The target is an Sm domain-containing protein from the Asgard group.

Target sequence: MSMSSIPVNSLRKALNKQVIIRLKDNVRYKGKLVSFDQNMNVWLRESTEIIEDEEVASYGDIFVRGNNILFVQVNIEDYPA

Starting nanobody, numbered sequentially along the chain: QVQLQESGGGLVQAGGSLRLSCAASGRSISDYLMGWFRKAPGKEREFVAAITSDGGNTYYADSVKGRFAFSRDNAKNTVYLQMNSLKPEDTAVYYCVAADMSGPVVVLSKGSNYWGQGTQVTVSS

Predicted starting complex, target first:
Amino acid sequence: MSMSSIPVNSLRKALNKQVIIRLKDNVRYKGKLVSFDQNMNVWLRESTEIIEDEEVASYGDIFVRGNNILFVQVNIEDYPA
Amino acid sequence: QVQLQESGGGLVQAGGSLRLSCAASGRSISDYLMGWFRKAPGKEREFVAAITSDGGNTYYADSVKGRFAFSRDNAKNTVYLQMNSLKPEDTAVYYCVAADMSGPVVVLSKGSNYWGQGTQVTVSS
């Protein structure tokens, strides 16, 4: 079984920066990447839940189980709509 | 159901070490994600470290990685946070948390988790 598609080096470079995590059910979480492991379990700080491109809730510190992650978007300095 | 009690805090000089303990009662800690958070004056509560129930995997905030080590002792139903090379910025009240891992996302800030009352760590410069 292959792991999530994002390289570990890209995640390491994103530590303490904003990322967006997309789950297999298409819910997304935006937050500061605090920590991760080789199974793609991640910890986010100052997180917000995104549903249908709208930030709908602030959740603070969250743990996201790696086996539910579809992908992680790094380098998110682009401008939200 | 789960009651958590922290201990081991205190005053320590910069560069020193402390070991925090979080003793659990009511349920086995092996059923829960265990974590440490800290709250410093004027700052929001922040994640420090976590350990999963199912693999013993540990996670650390970048600010403490390499200096703190999170471990557990199932026989004593207790988790420990070994804090080495302490810095003044580590000064905070440290809280232990136990969270159910049944869902894809665990929100550790929620009141429905089990929280200890906290133990003060003060690092003098």

The structures and binding outcomes described here come from computer prediction, not from measurement.

## Serine and histidine in CDR2

What does N57S/Y59H do to the starting nanobody? This candidate is predicted to bind better and becomes the best design so far. The binder's Y59 lay across target S35, D37, N41, W43 and F63, hydrogen bonding to D37 and N41. The smaller histidine rests against target V34 and W43 instead, while position 57 stays at the fringe. The gain comes despite lost hydrogen bonds, so the contacts don't readily explain it.

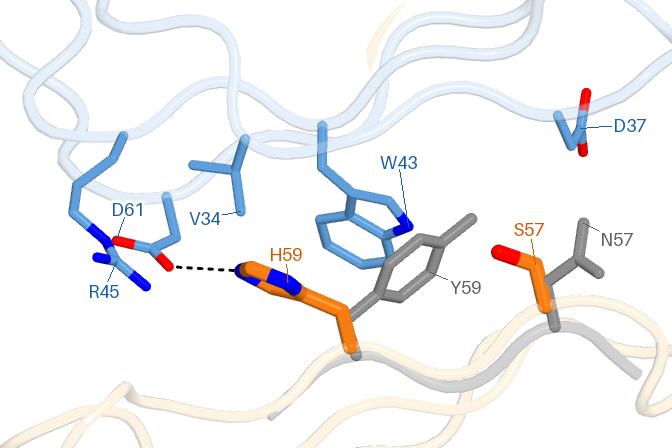
Y59H/N57S near target V34, D37 and W43, with the old binder laid onto the new pose, old side chains in gray, new ones in orange and target residues in blue. Each close-up shows one of several predicted models, with close polar atoms joined by dashes; the text goes by what most predictions agree on, which may be fewer bonds.

## Positions 107 and 110

How does V107I/K110R in CDR3 fare? It is predicted to bind better, and both swaps are carried forward. Isoleucine meets the same target residues as valine, Y59 and I62, and its extra carbon may fill that hydrophobic patch more fully. Neither lysine nor arginine at 110 holds a steady contact. The binder's S57 also gains a hydrogen bond to target W43.

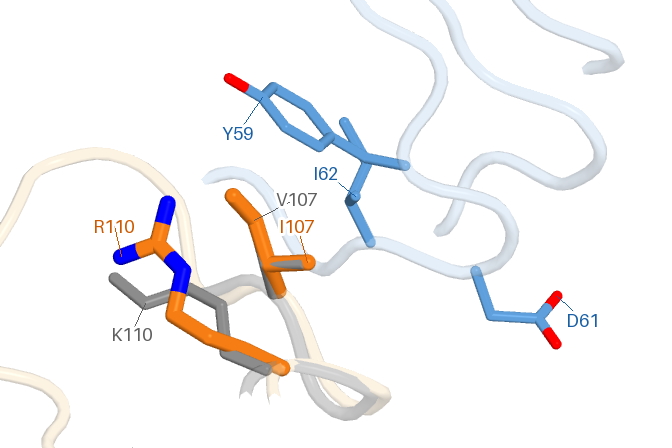
V107I/K110R with target Y59, D61 and I62.

## Tryptophan and isoleucine

What happens with L33W/V105I? Predicted binding is much worse, and no reliable bound structure emerges. The binder's L33, in CDR1, sat against target W43 and F63, while its V105, in CDR3, nestled among target Y29, I62 and V64. Both swaps add bulk, so either could be crowding its site.

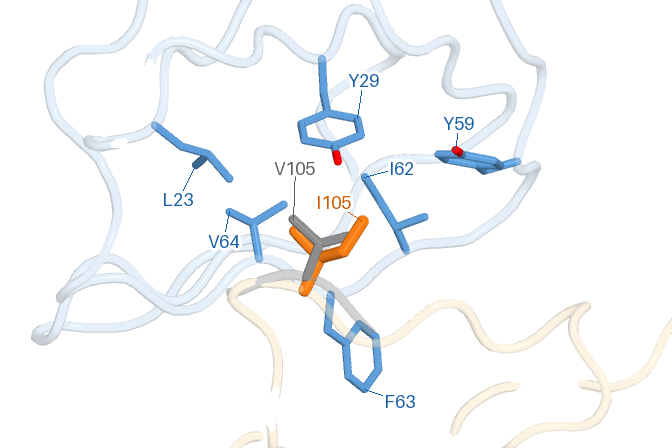
V105I among target Y29, I62 and V64.

## Aspartate and phenylalanine

And S57D/V105F? This candidate is predicted to bind much worse, with no dependable placement on the target. An aromatic ring may be too large for valine's niche. Aspartate, meanwhile, replaces the serine that bonded to target W43 and could bring a negative charge near target D37.

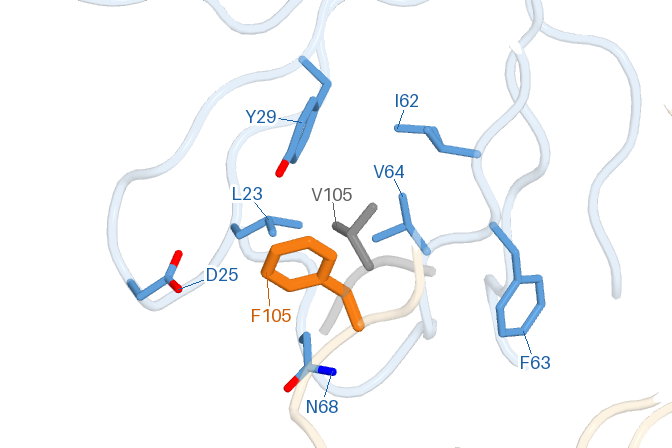
V105F with target Y29, I62 and V64.

## Positions 59 and 104

What comes of H59Y/P104A? The pair is predicted to bind worse. Tyrosine touches target S35, W43 and F63 without recovering its original hydrogen bonds, and the binder's S57 loses its bond to W43. In CDR3, alanine keeps proline's backbone hydrogen bond with target R65 and its contact with N68, but no longer reaches L23. It may also loosen the loop.

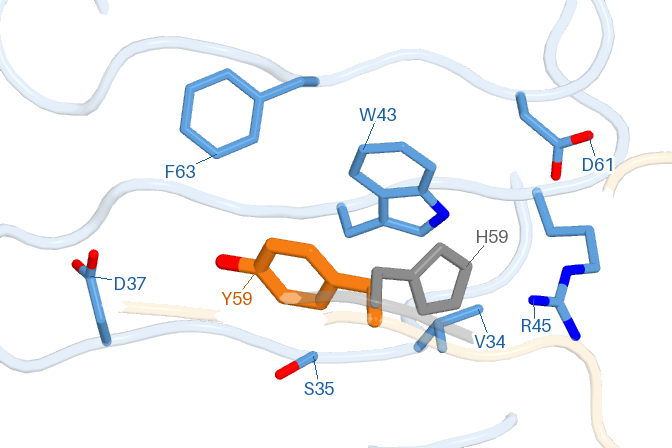
H59Y near target S35, W43 and F63.

## Trimming side chains

How does T52A/I107V/S109G compare? It is expected to bind worse. In CDR2, alanine still touches target F63. In CDR3, valine still meets target Y59 and I62, and glycine gives up only a glancing contact with that tyrosine. Smaller side chains may pack less fully, and the binder's D54 now lies near target D37, where like charges could repel.

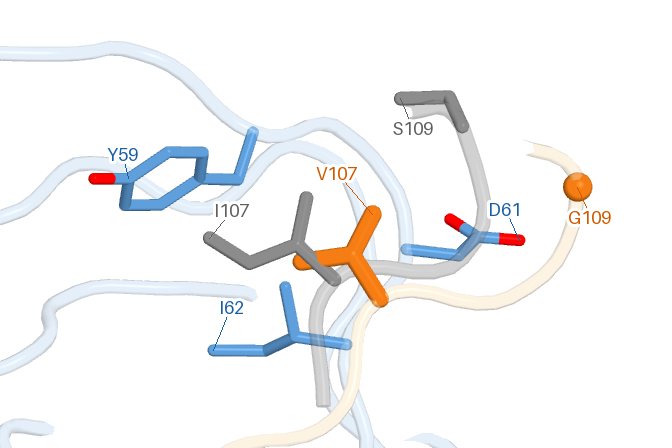
I107V/S109G beside target Y59, D61 and I62.

## Phenylalanine and glutamate

What about H59F/V106E? The prediction is for much worse binding, and the complex is too uncertain to read. The binder's V106 lay against target F63 and paired with its backbone, a setting that probably suits a hydrophobic side chain more than a charge. Phenylalanine at 59 also removes histidine's polar atoms, so either swap could be responsible.

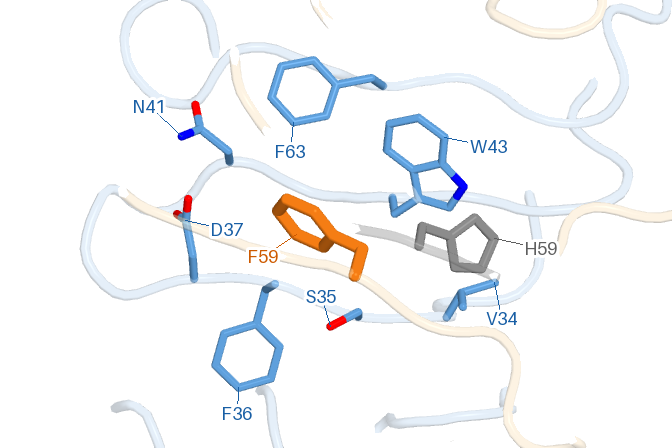
H59F near target V34, D37 and W43.

## Valine and tyrosine in CDR2

Where does T52V/H59Y land? It is predicted to bind worse. Valine resembles threonine in shape and keeps its contact with target F63, while tyrosine again trades target V34 for S35 and F63. Target W43 gains the binder's F47 as a neighbour but loses L33 and the hydrogen bond from S57. The larger ring may be unsettling nearby residues.

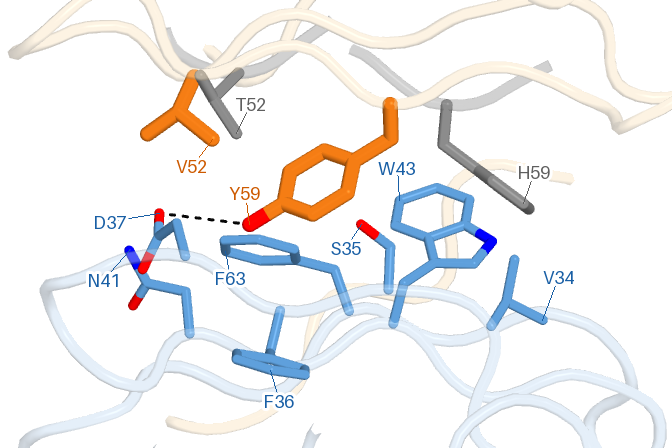
H59Y/T52V with target S35, W43 and F63.

## Positions 33, 101 and 108

What follows from L33M/M101I/L108P? Binding is predicted to be much worse, with no trustworthy arrangement of the chains. The binder's L33 and M101 both touched target F63. Its L108 lay against target W43 and I62 and shared a backbone hydrogen bond with D61. Proline lacks a backbone NH and could disrupt that pairing, though it isn't tested alone.

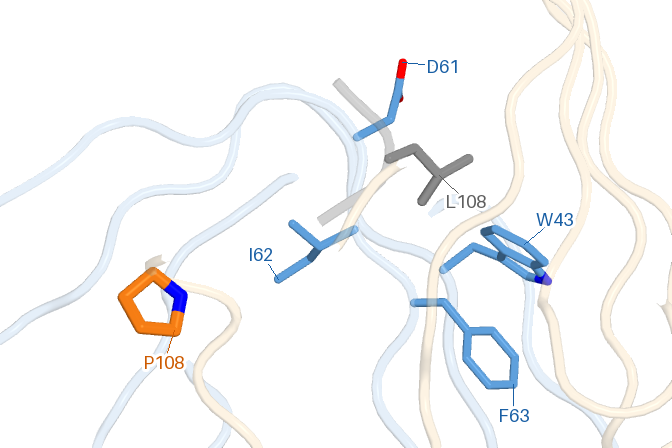
L108P near target W43, D61 and I62, with the variant laid onto the earlier design's pose.

## Serine and lysine

How does the target take T52S/V105K? This candidate is predicted to bind much worse, and its position is unresolved. Serine removes a methyl group beside target F63, and lysine brings a long, charged chain to the hydrophobic niche at target Y29, I62 and V64. Isoleucine, phenylalanine and lysine are all larger than the binder's V105, hinting at a tight site, although each came with another swap.

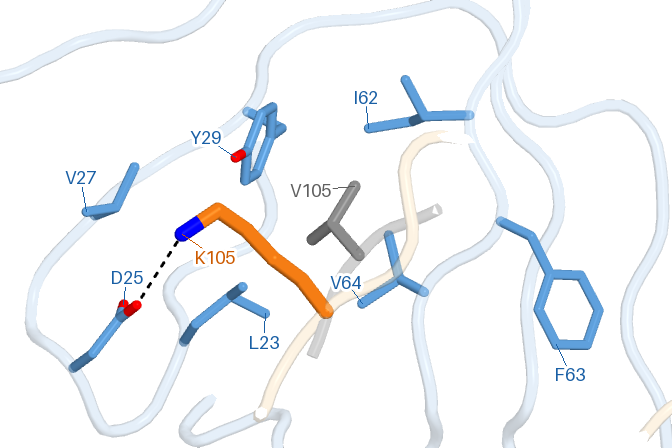
V105K among target Y29, I62 and V64.

## Positions 55, 106 and 108

What does G55D/V106I/L108F do? It is predicted to bind much better, making it the best design so far. Glycine at 55 had no steady contact, whereas aspartate hydrogen bonds to target Q38 and N39, whose amides suit a carboxylate. Isoleucine at 106 keeps valine's packing and backbone bond with target F63.

Phenylalanine at 108 retains the backbone bond with target D61 and spreads across W43, D61, I62 and F63, plausibly filling this aromatic patch better than leucine. The binder's F37 now reaches target W43 too. The swaps arrive together, so they share the credit.

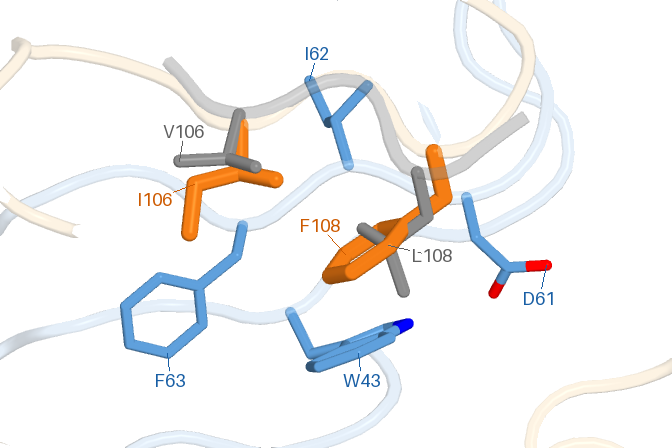
L108F/V106I against target W43, D61, I62 and F63.

## Serine and tyrosine in CDR2

What is the effect of D55S/H59Y? The candidate is predicted to bind much worse. Serine loses aspartate's hydrogen bonds to target Q38 and N39, and the binder's neighbouring D54 loses its own to N39 and N41. Histidine at 59 had by now settled into bonds with target S35 and D37, and tyrosine keeps only the latter. This polar network seems to work as a unit.

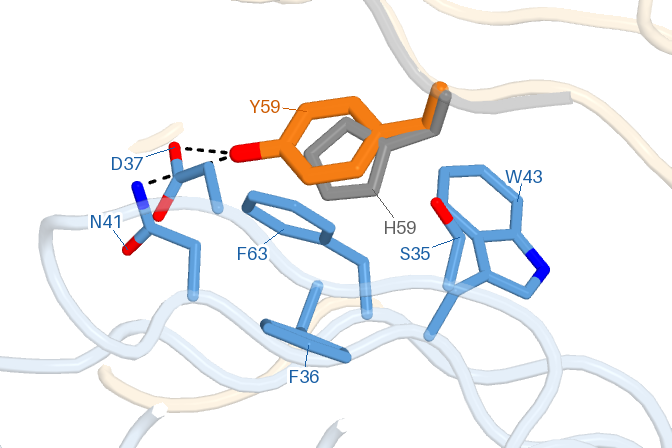
H59Y near target S35, D37 and N41.

## Asparagine and tyrosine

Does D54N/F108Y change the picture? Yes, it is predicted to bind much worse. Asparagine only grazes target N39, where aspartate bonded to N39 and N41. Tyrosine at 108 holds on to target D61 but loses W43, I62 and F63, perhaps because its hydroxyl fits poorly among them.

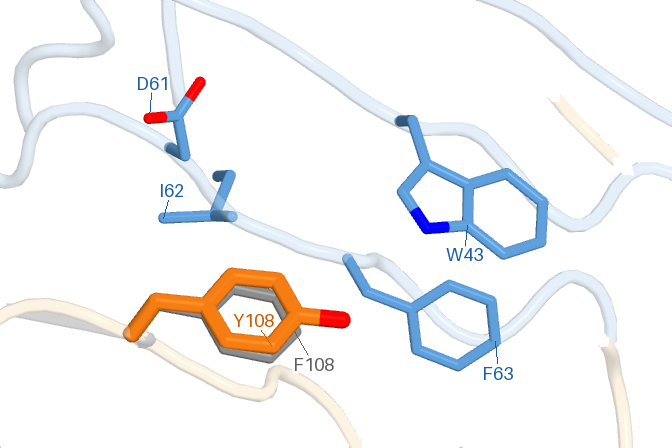
F108Y with target W43, D61, I62 and F63.

## Serine and leucine

How about D55S/F108L? Much worse binding is predicted. Serine makes no steady contact, and the binder's D54 loses its bond to target N39. Leucine touches only target W43, without the backbone bond to D61. Both the polar and the aromatic contacts thin out, which probably explains the drop.

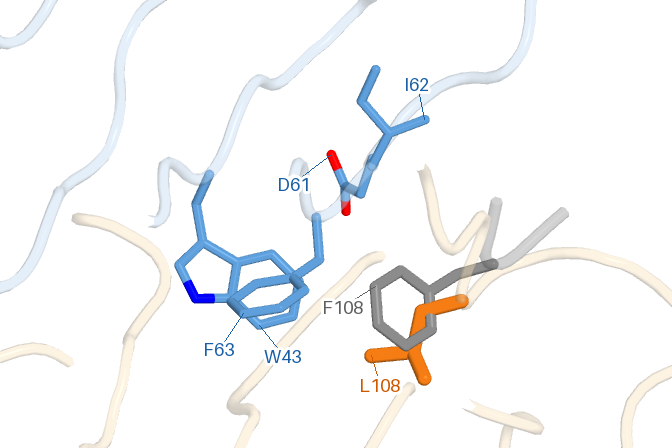
F108L beside target W43, D61, I62 and F63.

## Threonine and isoleucine in CDR3

Where does S102T/F108I leave things? This pair is predicted to bind worse. Position 102 loses only a faint contact with target R65. Isoleucine keeps target W43 and the backbone bond with D61 but misses I62 and F63, suggesting that it cannot cover the same ground as a ring. The binder's D54 also loses its hydrogen bonds.

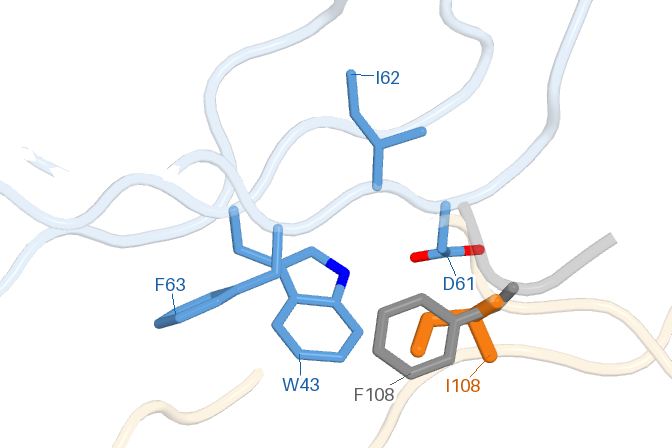
F108I near target W43, D61, I62 and F63.

## Serine and glycine

What results from D54S/P104G? It is expected to bind much worse. Serine merely brushes target N39, giving up aspartate's hydrogen bonds, and the binder's H59 loses its bond to target D37. Glycine preserves the backbone bond with target R65 but loses N68, and may leave CDR3 more flexible.

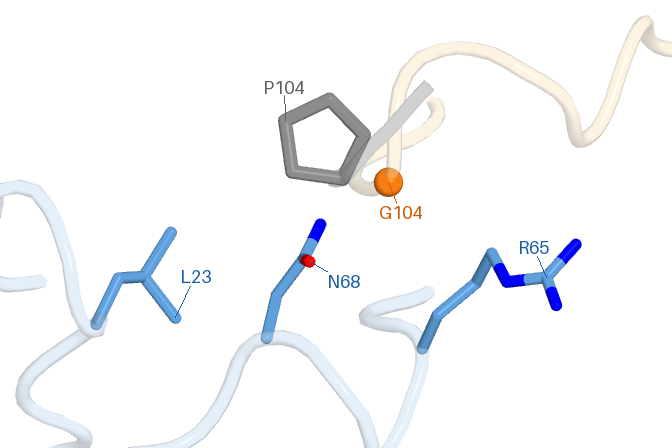
P104G with target L23, R65 and N68.

## Isoleucine and glycine

And L33I/D54G? This candidate is predicted to bind much worse. Isoleucine touches target F63 just as leucine did, but glycine has no side chain to reach target N39 and N41. The binder's H59 and M101 also lose contact with F63. Every replacement of D54 forfeits its hydrogen bonds, which suggests the carboxylate matters, though none is tested alone.

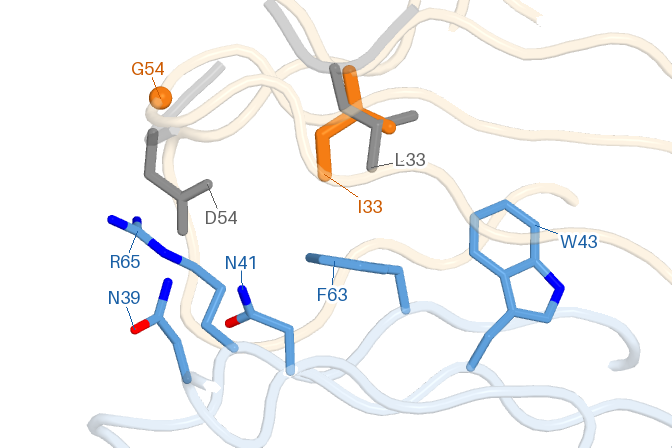
L33I/D54G near target N39, N41, W43 and F63.

## What this target wants

The best design overall carries G55D/N57S/Y59H/V106I/V107I/L108F/K110R. It has a confidently modelled interface and is predicted to bind much better than the starting nanobody.

Final sequence: QVQLQESGGGLVQAGGSLRLSCAASGRSISDYLMGWFRKAPGKEREFVAAITSDDGSTHYADSVKGRFAFSRDNAKNTVYLQMNSLKPEDTAVYYCVAADMSGPVIIFSRGSNYWGQGTQVTVSS

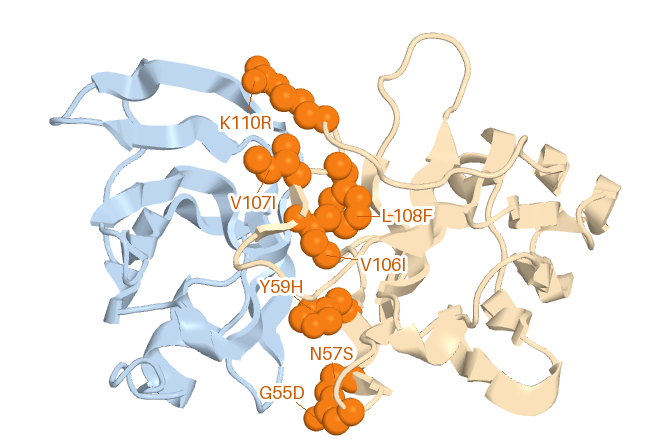
The final complex, with the target in pale blue, the binder in pale orange and side chains that differ from the start as orange spheres.

The predictions favor a hydrophobic CDR3 whose backbone pairs with target D61, F63 and R65. That means proline at binder position 104, a compact valine at 105, isoleucines at 106 and 107, and phenylalanine at 108 against target W43, I62 and F63. The binder's L33, F37, F47, A50, T52 and M101 complete the packing around target W43 and F63.

In CDR2, they favor polar side chains: aspartates at 54 and 55 for target Q38, N39 and N41, a small serine at 57, and histidine at 59 for target S35 and D37.

They disfavor removing either aspartate, restoring tyrosine at 59, replacing P104, enlarging V105, putting a charge at 106, or exchanging F108 for tyrosine or an aliphatic residue. Because every candidate combines swaps, these preferences are inferences, firmest where several candidates agree.